# Substitutions in a minibinder against a bacterial YlxP-like protein

The target is a bacterial YlxP-like protein.

Target sequence: MIVGIANIKLKFFTPHSLKEKRQIVKSLISKIMQHNVSVAEVGENDKWQLCELGIAAVGSDKKIVDSTFNSILKQIEQDGRAEIIDINIEIL

Starting binder: MSLIKKFLLELVKVYFAIPKKNKKKFKELVEEFVEEFEEIESDEDLEELIEKFGDKMEKIAKE

This is the structural model for those sequences.
């Protein structure tokens, strides 16, 4: 079993309030949770243009974990409501 | 939510909350968990392992 951690920083262009940002973030987390992962907000909670996500994944090898994170990044890009401004991935 | 997903949720919350000096110790704890997980033969053993490592993660978070 391999455990991976991703730290993803997002920027939003459309929300005009913290409430609107939280609605988008909740929706994105729901989509991300369709993958075999756990996800939490880990920073930038008080800013309506920014979000920092922490994601943990497991797999039988590093390629499976990397593929899972890459699929999540593609899903966020295809969703279109957030720009990915930073990515850090670690195998623990 | 599966037992592993609940464990991973706590893992991500602790990892990003602890100072950099504690992250090496945390990674070593995760390696220990993975090794013990390979030896698990029942759901009861998995629950015990997750509780044990949850306690250890919480101790690291308080340091």
């Amino acid at each position: 079993m391999i455990v991976g951690i991703a730290n993803i920083k997002l920027k939003f262009f459309t929300p005009h309030s913290l409430k609107e940002k939280r609605q988008i973030v909740k929706s994105l987390i729901s989509k991300i949770m369709q993958h075999n992962v756990s996800v939490a907000e880990v920073g930038e909670n008080d800013k309506w243009q920014l979000c920092e996500l922490g994601i943990a994944a497991v797999g039988s090898d590093k390629k499976i974990v990397d593929s899972t994170f890459n699929s999540i990044l593609k899903q966020i890009e295809q969703d279109g409501r957030a720009e990915i401004i930073d990515i850090n991935i670690e195998i623990l | 939510m599966s037992l592993i997903k609940k464990f991973l949720l706590e893992l991500v919350k602790v990892y990003f909350a602890i100072p950099k000096k504690n992250k090496k110790k945390f990674k070593e704890l995760v390696e220990e968990f993975v090794e013990e997980f390979e030896e698990i033969e029942s759901d009861e053993d998995l629950e015990e392992l997750i509780e044990k490592f949850g306690d250890k993660m919480e101790k690291i978070a308080k340091e």

Every structure and every effect on binding described here is predicted by computation, not measured.

## L to I at position 11

In the binder's first helix, L11 rests against target I5. With isoleucine there, the variant comes out level with the starting design in the prediction and is not kept. I11 only grazes target V3, I5 and L92, so a close fit here may matter little.

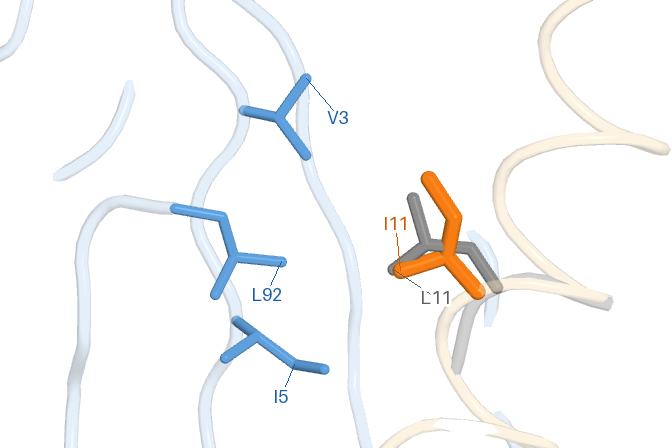
L to I at position 11 beside target V3, I5 and L92, with the old side chain gray, the new one orange and target residues blue. These views use one predicted model apiece and draw its polar contacts as dashes; the text counts only contacts that most of the models share.

## M to L at position 1 and K to F at position 5

The binder's M1 has no lasting target contact, while its K5, in helix 1, lies against target N36 and makes a backbone hydrogen bond with S38. This variant comes out behind in the prediction. F5 keeps those contacts and adds target V37, and L1 stays clear. An aromatic ring may suit this partly polar patch less well than lysine, though the substitutions are not separated.

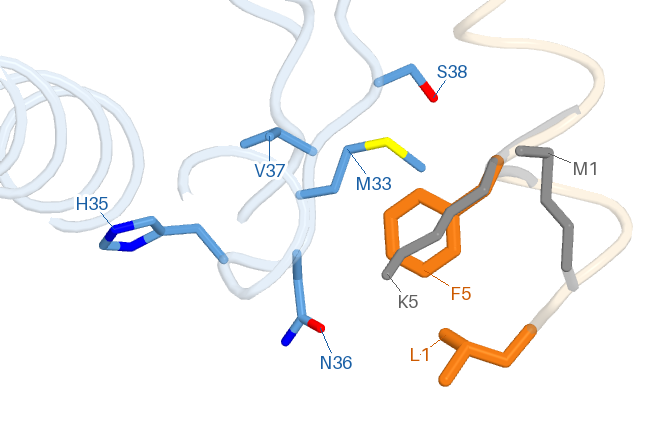
K to F at position 5 and M to L at position 1, with target N36, V37 and S38.

## V to A at position 34, F to Y at position 37 and I to V at position 50

Binder V34 and F37, in helix 2, both touch target M1, while I50 in helix 3 has no regular partner on the target. The prediction puts this variant ahead, and all three substitutions carry forward. A34 and Y37 still meet target M1, and V50 remains off the interface. Binder V12 now reaches target A56, but it does so in both earlier variants too, leaving the gain unexplained.

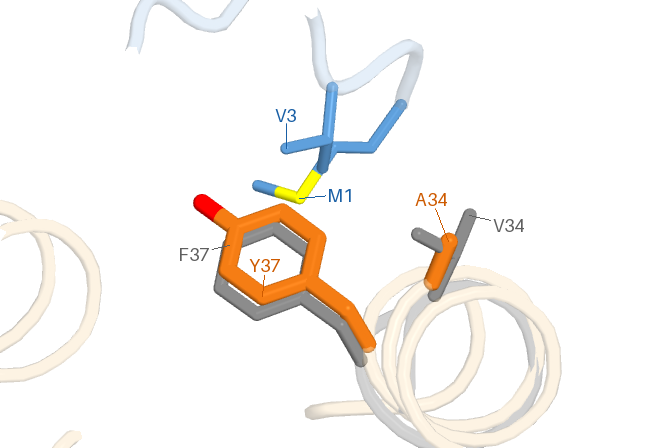
V to A at position 34 and F to Y at position 37, near target M1 and V3.

## V to I at position 12

Binder V12, in helix 1, sits on target strand residues G54, I55 and A56. Isoleucine comes out ahead in the prediction, giving a new best design so far. I12 holds these contacts and extends to S38 and V39 on another target strand. Glycine and alanine leave room above a sheet, and the extra carbon probably fills it better. Nearby, binder L11 gains target L92, while K13 loses target A40 and Y15 loses target L92.

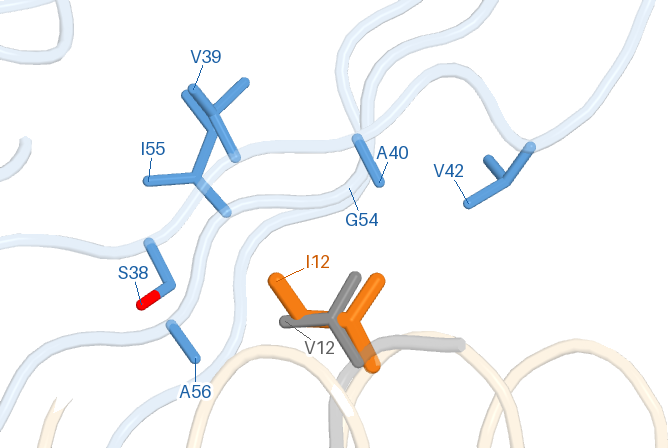
V to I at position 12, with target S38, V39, G54, I55 and A56.

## L to R at position 9 and F to I at position 33

Binder L9 in helix 1 brushes target S38, V39 and A40, and F33 in helix 2 leans on target M1. In the prediction, the variant falls far behind the best design so far. R9 skims only S38, and I33 scarcely reaches the target's M1. Lost hydrophobic contact at either site could be responsible.

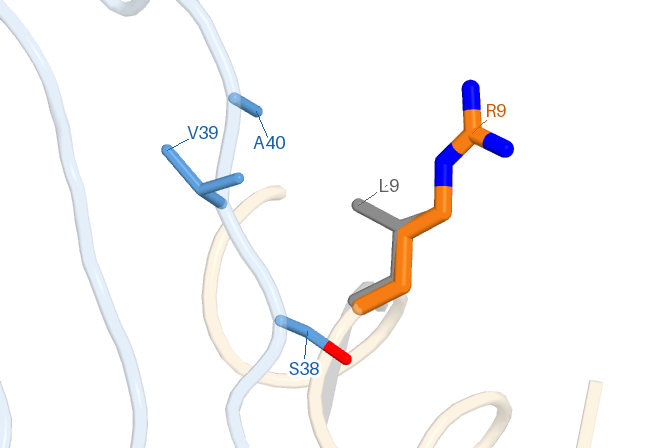
L to R at position 9, beside target S38, V39 and A40.

## F to M at position 16 and K to E at position 27

The binder's F16, in helix 1, covers target I5, N7, V42 and G54. Its K27, in helix 2, touches target L92 and forms a salt bridge with E90. Together these substitutions come out far behind in the prediction. M16 retains only N7 and V42, and E27 places a negative charge beside target E90. Both reduced packing and repulsion are plausible causes.

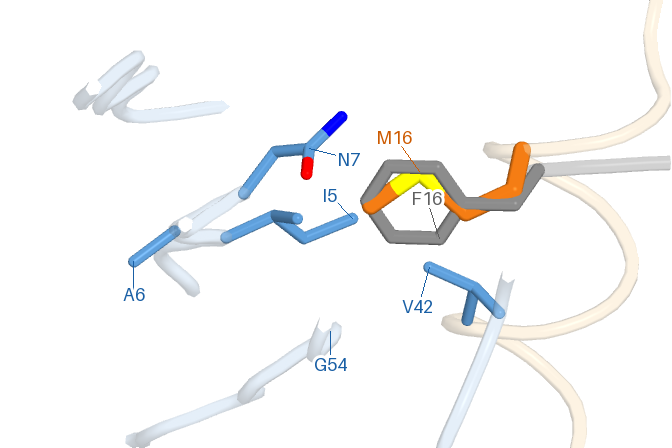
F to M at position 16, with target I5, N7, V42 and G54.

## L to I at position 8

Binder L8, in helix 1, nestles against target A56, A57 and V58. This lone substitution leaves the variant far behind in the prediction. The binder can no longer be placed reliably, so its new contacts are unknown. Isoleucine is as large as leucine but branches nearer the backbone, which suggests that this site needs a particular shape as well as hydrophobicity.

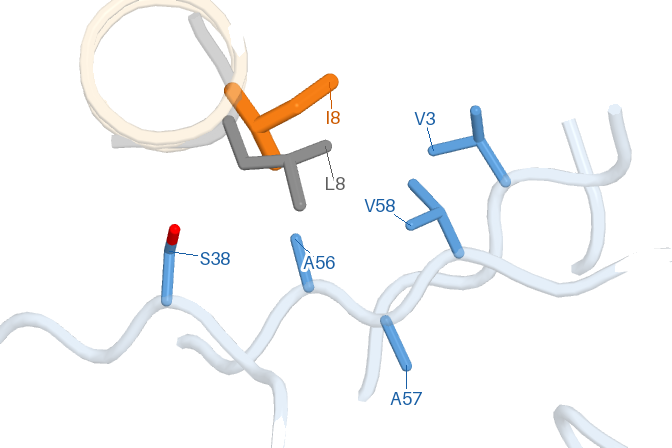
L to I at position 8, with target A56, A57 and V58.

## L to Q at position 9 and F to I at position 33

Binder L9 lightly touches target S38, V39 and A40, and F33 contacts target M1. Again the prediction places the variant far behind. Q9 only brushes S38, I33 loses its hold on the target, and binder I12 slips off target G54. The arginine variant also carries I33, so that residue could underlie both setbacks, as could losing L9.

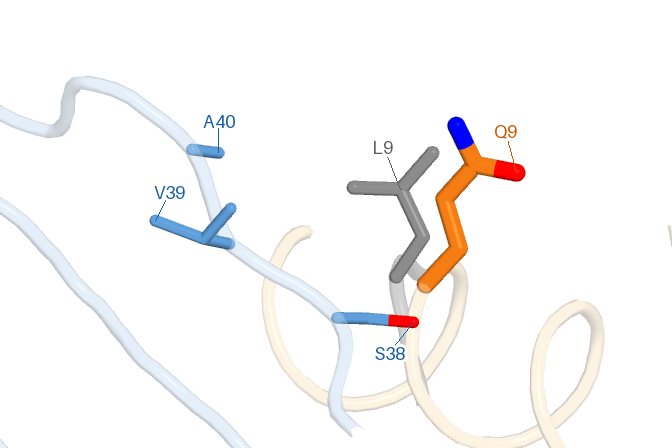
L to Q at position 9, beside target S38, V39 and A40.

## K to H at position 13 and F to Y at position 53

Neither binder K13 in helix 1 nor F53 in helix 3 consistently touches the target at this stage. The pair comes out ahead in the prediction and joins the best design so far. H13 makes glancing contact with target A40 and E41, while Y53 stays off the interface. Such light contact does little to explain the gain, and neither substitution can be credited alone.

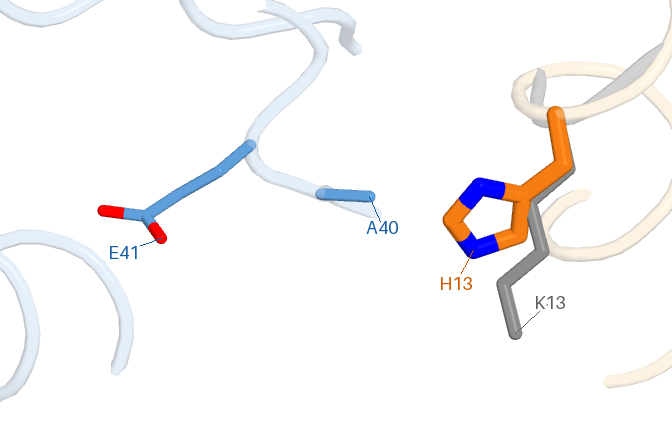
K to H at position 13, near target A40 and E41.

## L to W at position 9, L to V at position 11 and F to M at position 33

Binder L9 skims target S38, V39 and A40, L11 rests on target L92, and F33 meets target M1. This combination ends up far behind in the prediction. W9 grazes only S38, V11 shifts to target I5, and M33 still touches target M1. Every variant replacing L9 has fared badly, but each also replaces F33, so the cause stays open.

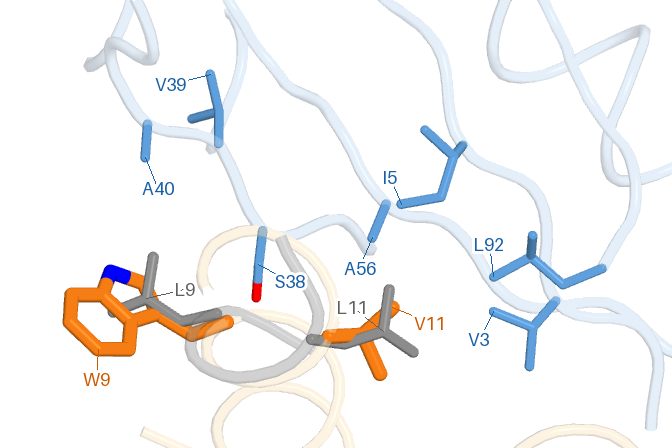
L to W at position 9 and L to V at position 11, with target I5, S38, V39, A40 and L92.

## L to P at position 11 and I to L at position 12

Binder L11 contacts target L92, while I12 spans target S38, V39 and G54 through A56. The predicted result is far behind the best design so far. No dependable bound arrangement emerges. Proline lacks the backbone hydrogen that a helix needs and may distort helix 1, although leucine could also fit poorly at position 12.

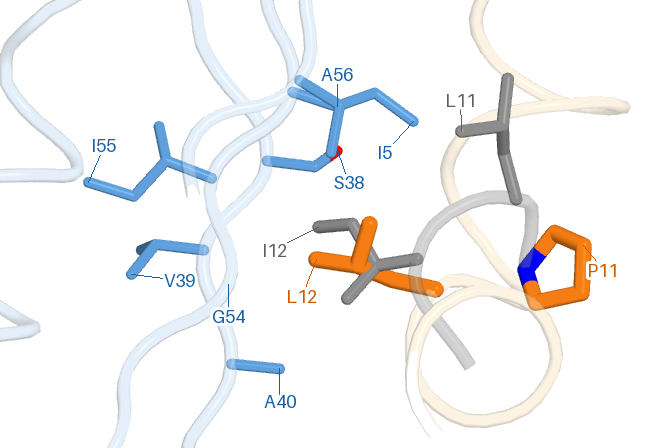
L to P at position 11 and I to L at position 12, with target I5, S38, V39 and G54 through A56.

## N to K at position 22

Binder N22, in helix 2, makes no persistent contact with the target. Lysine comes out even in the prediction and is not adopted. K22 is likewise out of reach, so its charge probably has little to act on.

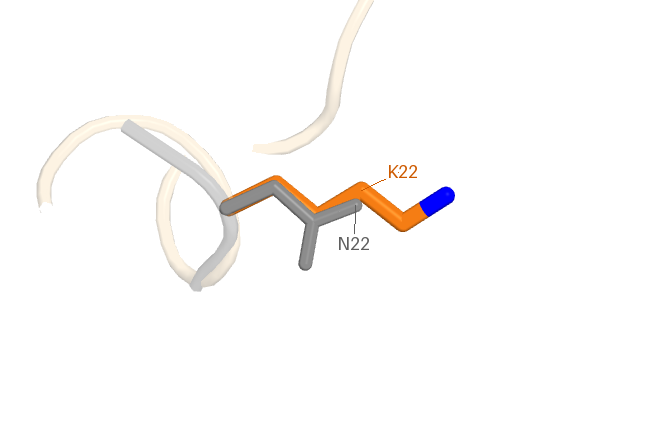
N to K at position 22, with no target residue near enough to be drawn.

## E to K at position 31 and E to K at position 41

The binder's E31, in helix 2, just reaches target L92, and its E41 sits in a loop off the interface. Reversing both charges leaves the variant about level in the prediction, so both glutamates stay. K31 still grazes L92 and K41 finds no partner, which may be why the reversals matter so little.

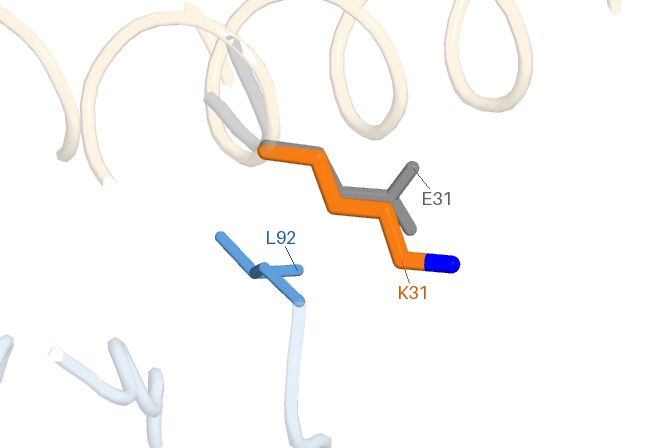
E to K at position 31, near target L92.

## Y to F at position 15 and F to R at position 16

Binder Y15, in helix 1, lies against target I5 and L92 and hydrogen-bonds to E90. F16 covers target I5, N7, V42 and G54. The prediction has this variant far behind. F15 touches I5 and E90 but has no hydroxyl for the hydrogen bond. R16 keeps V42 and forms a salt bridge with target E52, giving up I5, N7 and G54. Binder K5, L8 and L11 also lose contacts, while L9 and F26 gain some. The new charge pair apparently cannot make up for the losses.

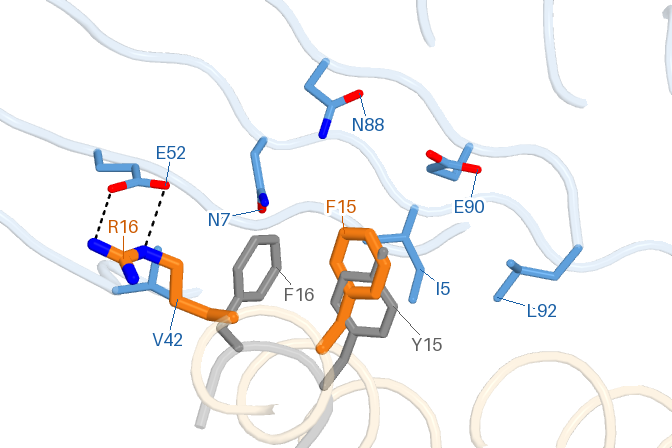
Y to F at position 15 and F to R at position 16, with target I5, N7, V42, E52, E90 and L92.

## K to Q at position 5

Binder K5 lies along target N36 and has a backbone hydrogen bond with S38. Glutamine comes out behind in the prediction. Q5 keeps the S38 bond but exchanges packing against N36 for a hydrogen bond to it, and binder L11 loses target L92. Since the phenylalanine variant also trails, lysine's flexible length or its charge may be useful here.

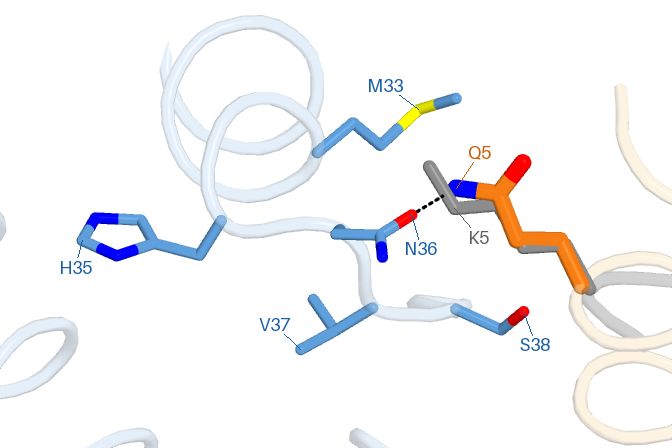
K to Q at position 5, with target N36, V37 and S38.

## K to Q at position 5, Y to L at position 15 and F to A at position 33

Binder K5 meets target N36 and S38, Y15 engages target I5, E90 and L92, and F33 touches target M1. In the prediction, the variant comes out far behind. Q5 keeps only the S38 bond, L15 keeps only I5, and both A33 and A34 lose target M1. The drop exceeds that of Q5 alone, so removing one or both rings probably adds to the cost.

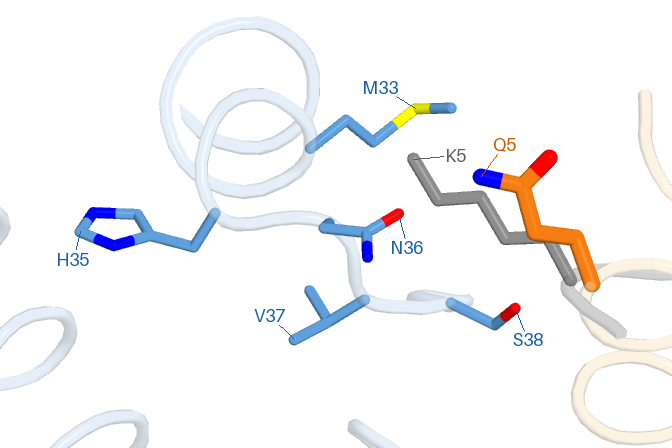
K to Q at position 5 in the triple variant, with target N36, V37 and S38.

## F to Y at position 33

Binder F33 rests on target M1. Adding a hydroxyl puts the variant behind in the prediction. Y33 touches the same residue, so the contacts offer no explanation. A polar group may be unwelcome in these surroundings.

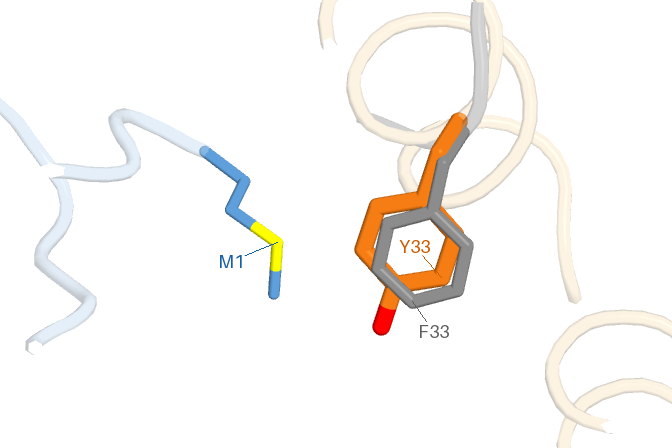
F to Y at position 33, beside target M1.

## K to Q at position 5 and Y to H at position 15

Binder K5 contacts target N36 and S38, while Y15 touches target I5 and L92 and bonds to E90. This pair finishes far behind in the prediction. Q5 retains only the S38 bond and H15 only I5, and binder L8 loses target A57. Because Q5 alone costs less, the histidine likely deepens the loss, perhaps by being too short to reach E90 and L92.

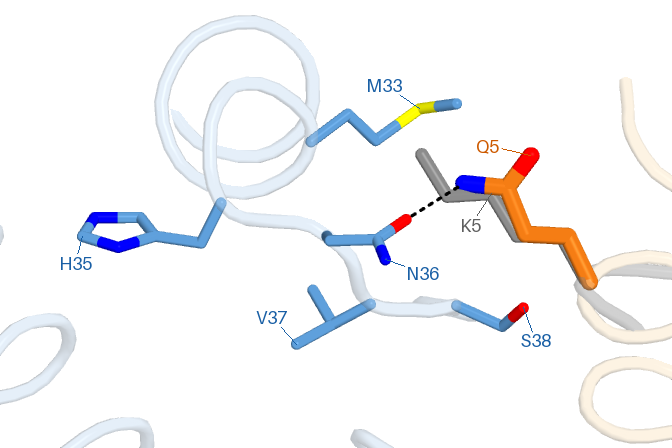
K to Q at position 5 in the variant carrying H15, with target N36, V37 and S38.

## The final design and what this target wants

The overall best carries V to I at position 12, K to H at position 13, V to A at position 34, F to Y at position 37, I to V at position 50 and F to Y at position 53. It comes out far ahead of the start in the prediction, with a confidently modelled interface.

Final binder: MSLIKKFLLELIHVYFAIPKKNKKKFKELVEEFAEEYEEIESDEDLEELVEKYGDKMEKIAKE

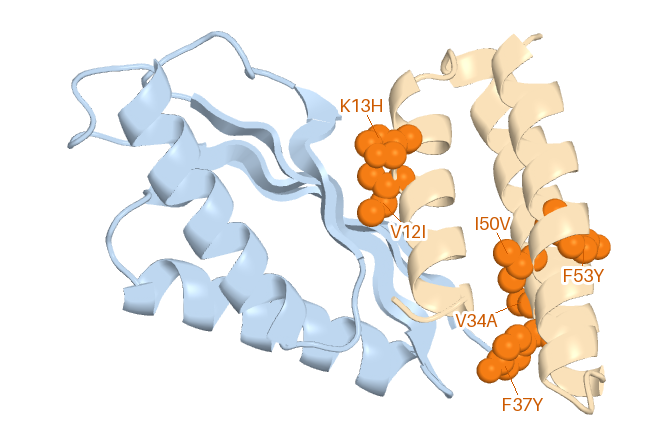
The whole final complex, with the target pale blue, the binder pale orange and side chains that differ from the start as orange spheres.

The predictions favor well-fitted hydrophobic side chains from binder helix 1 against the target's strands. Single substitutions support leucine at position 8, against target A56 through V58, and isoleucine at position 12, spanning target S38, V39 and G54 through A56. Combined substitutions point to tyrosine at position 15, bonding to target E90, and phenylalanine at position 16, covering target I5, N7, V42 and G54. Lysine is preferred at position 5, beside target N36 and S38.

Binder helix 2 holds the target's two ends. K27 and V30 touch target L92, with K27 now bonding to the backbone of target I91. F33, A34, Y37 and E38 gather around target M1, and phenylalanine is favored over tyrosine at position 33. Binder positions 22, 31 and 41 tolerate lysine without predicted gain.

The predictions argue against isoleucine at position 8 and glutamine at position 5. Less certainly, because these changes come only in combination, they discourage replacing L9 or F16, putting proline into helix 1, and placing a negative charge next to target E90.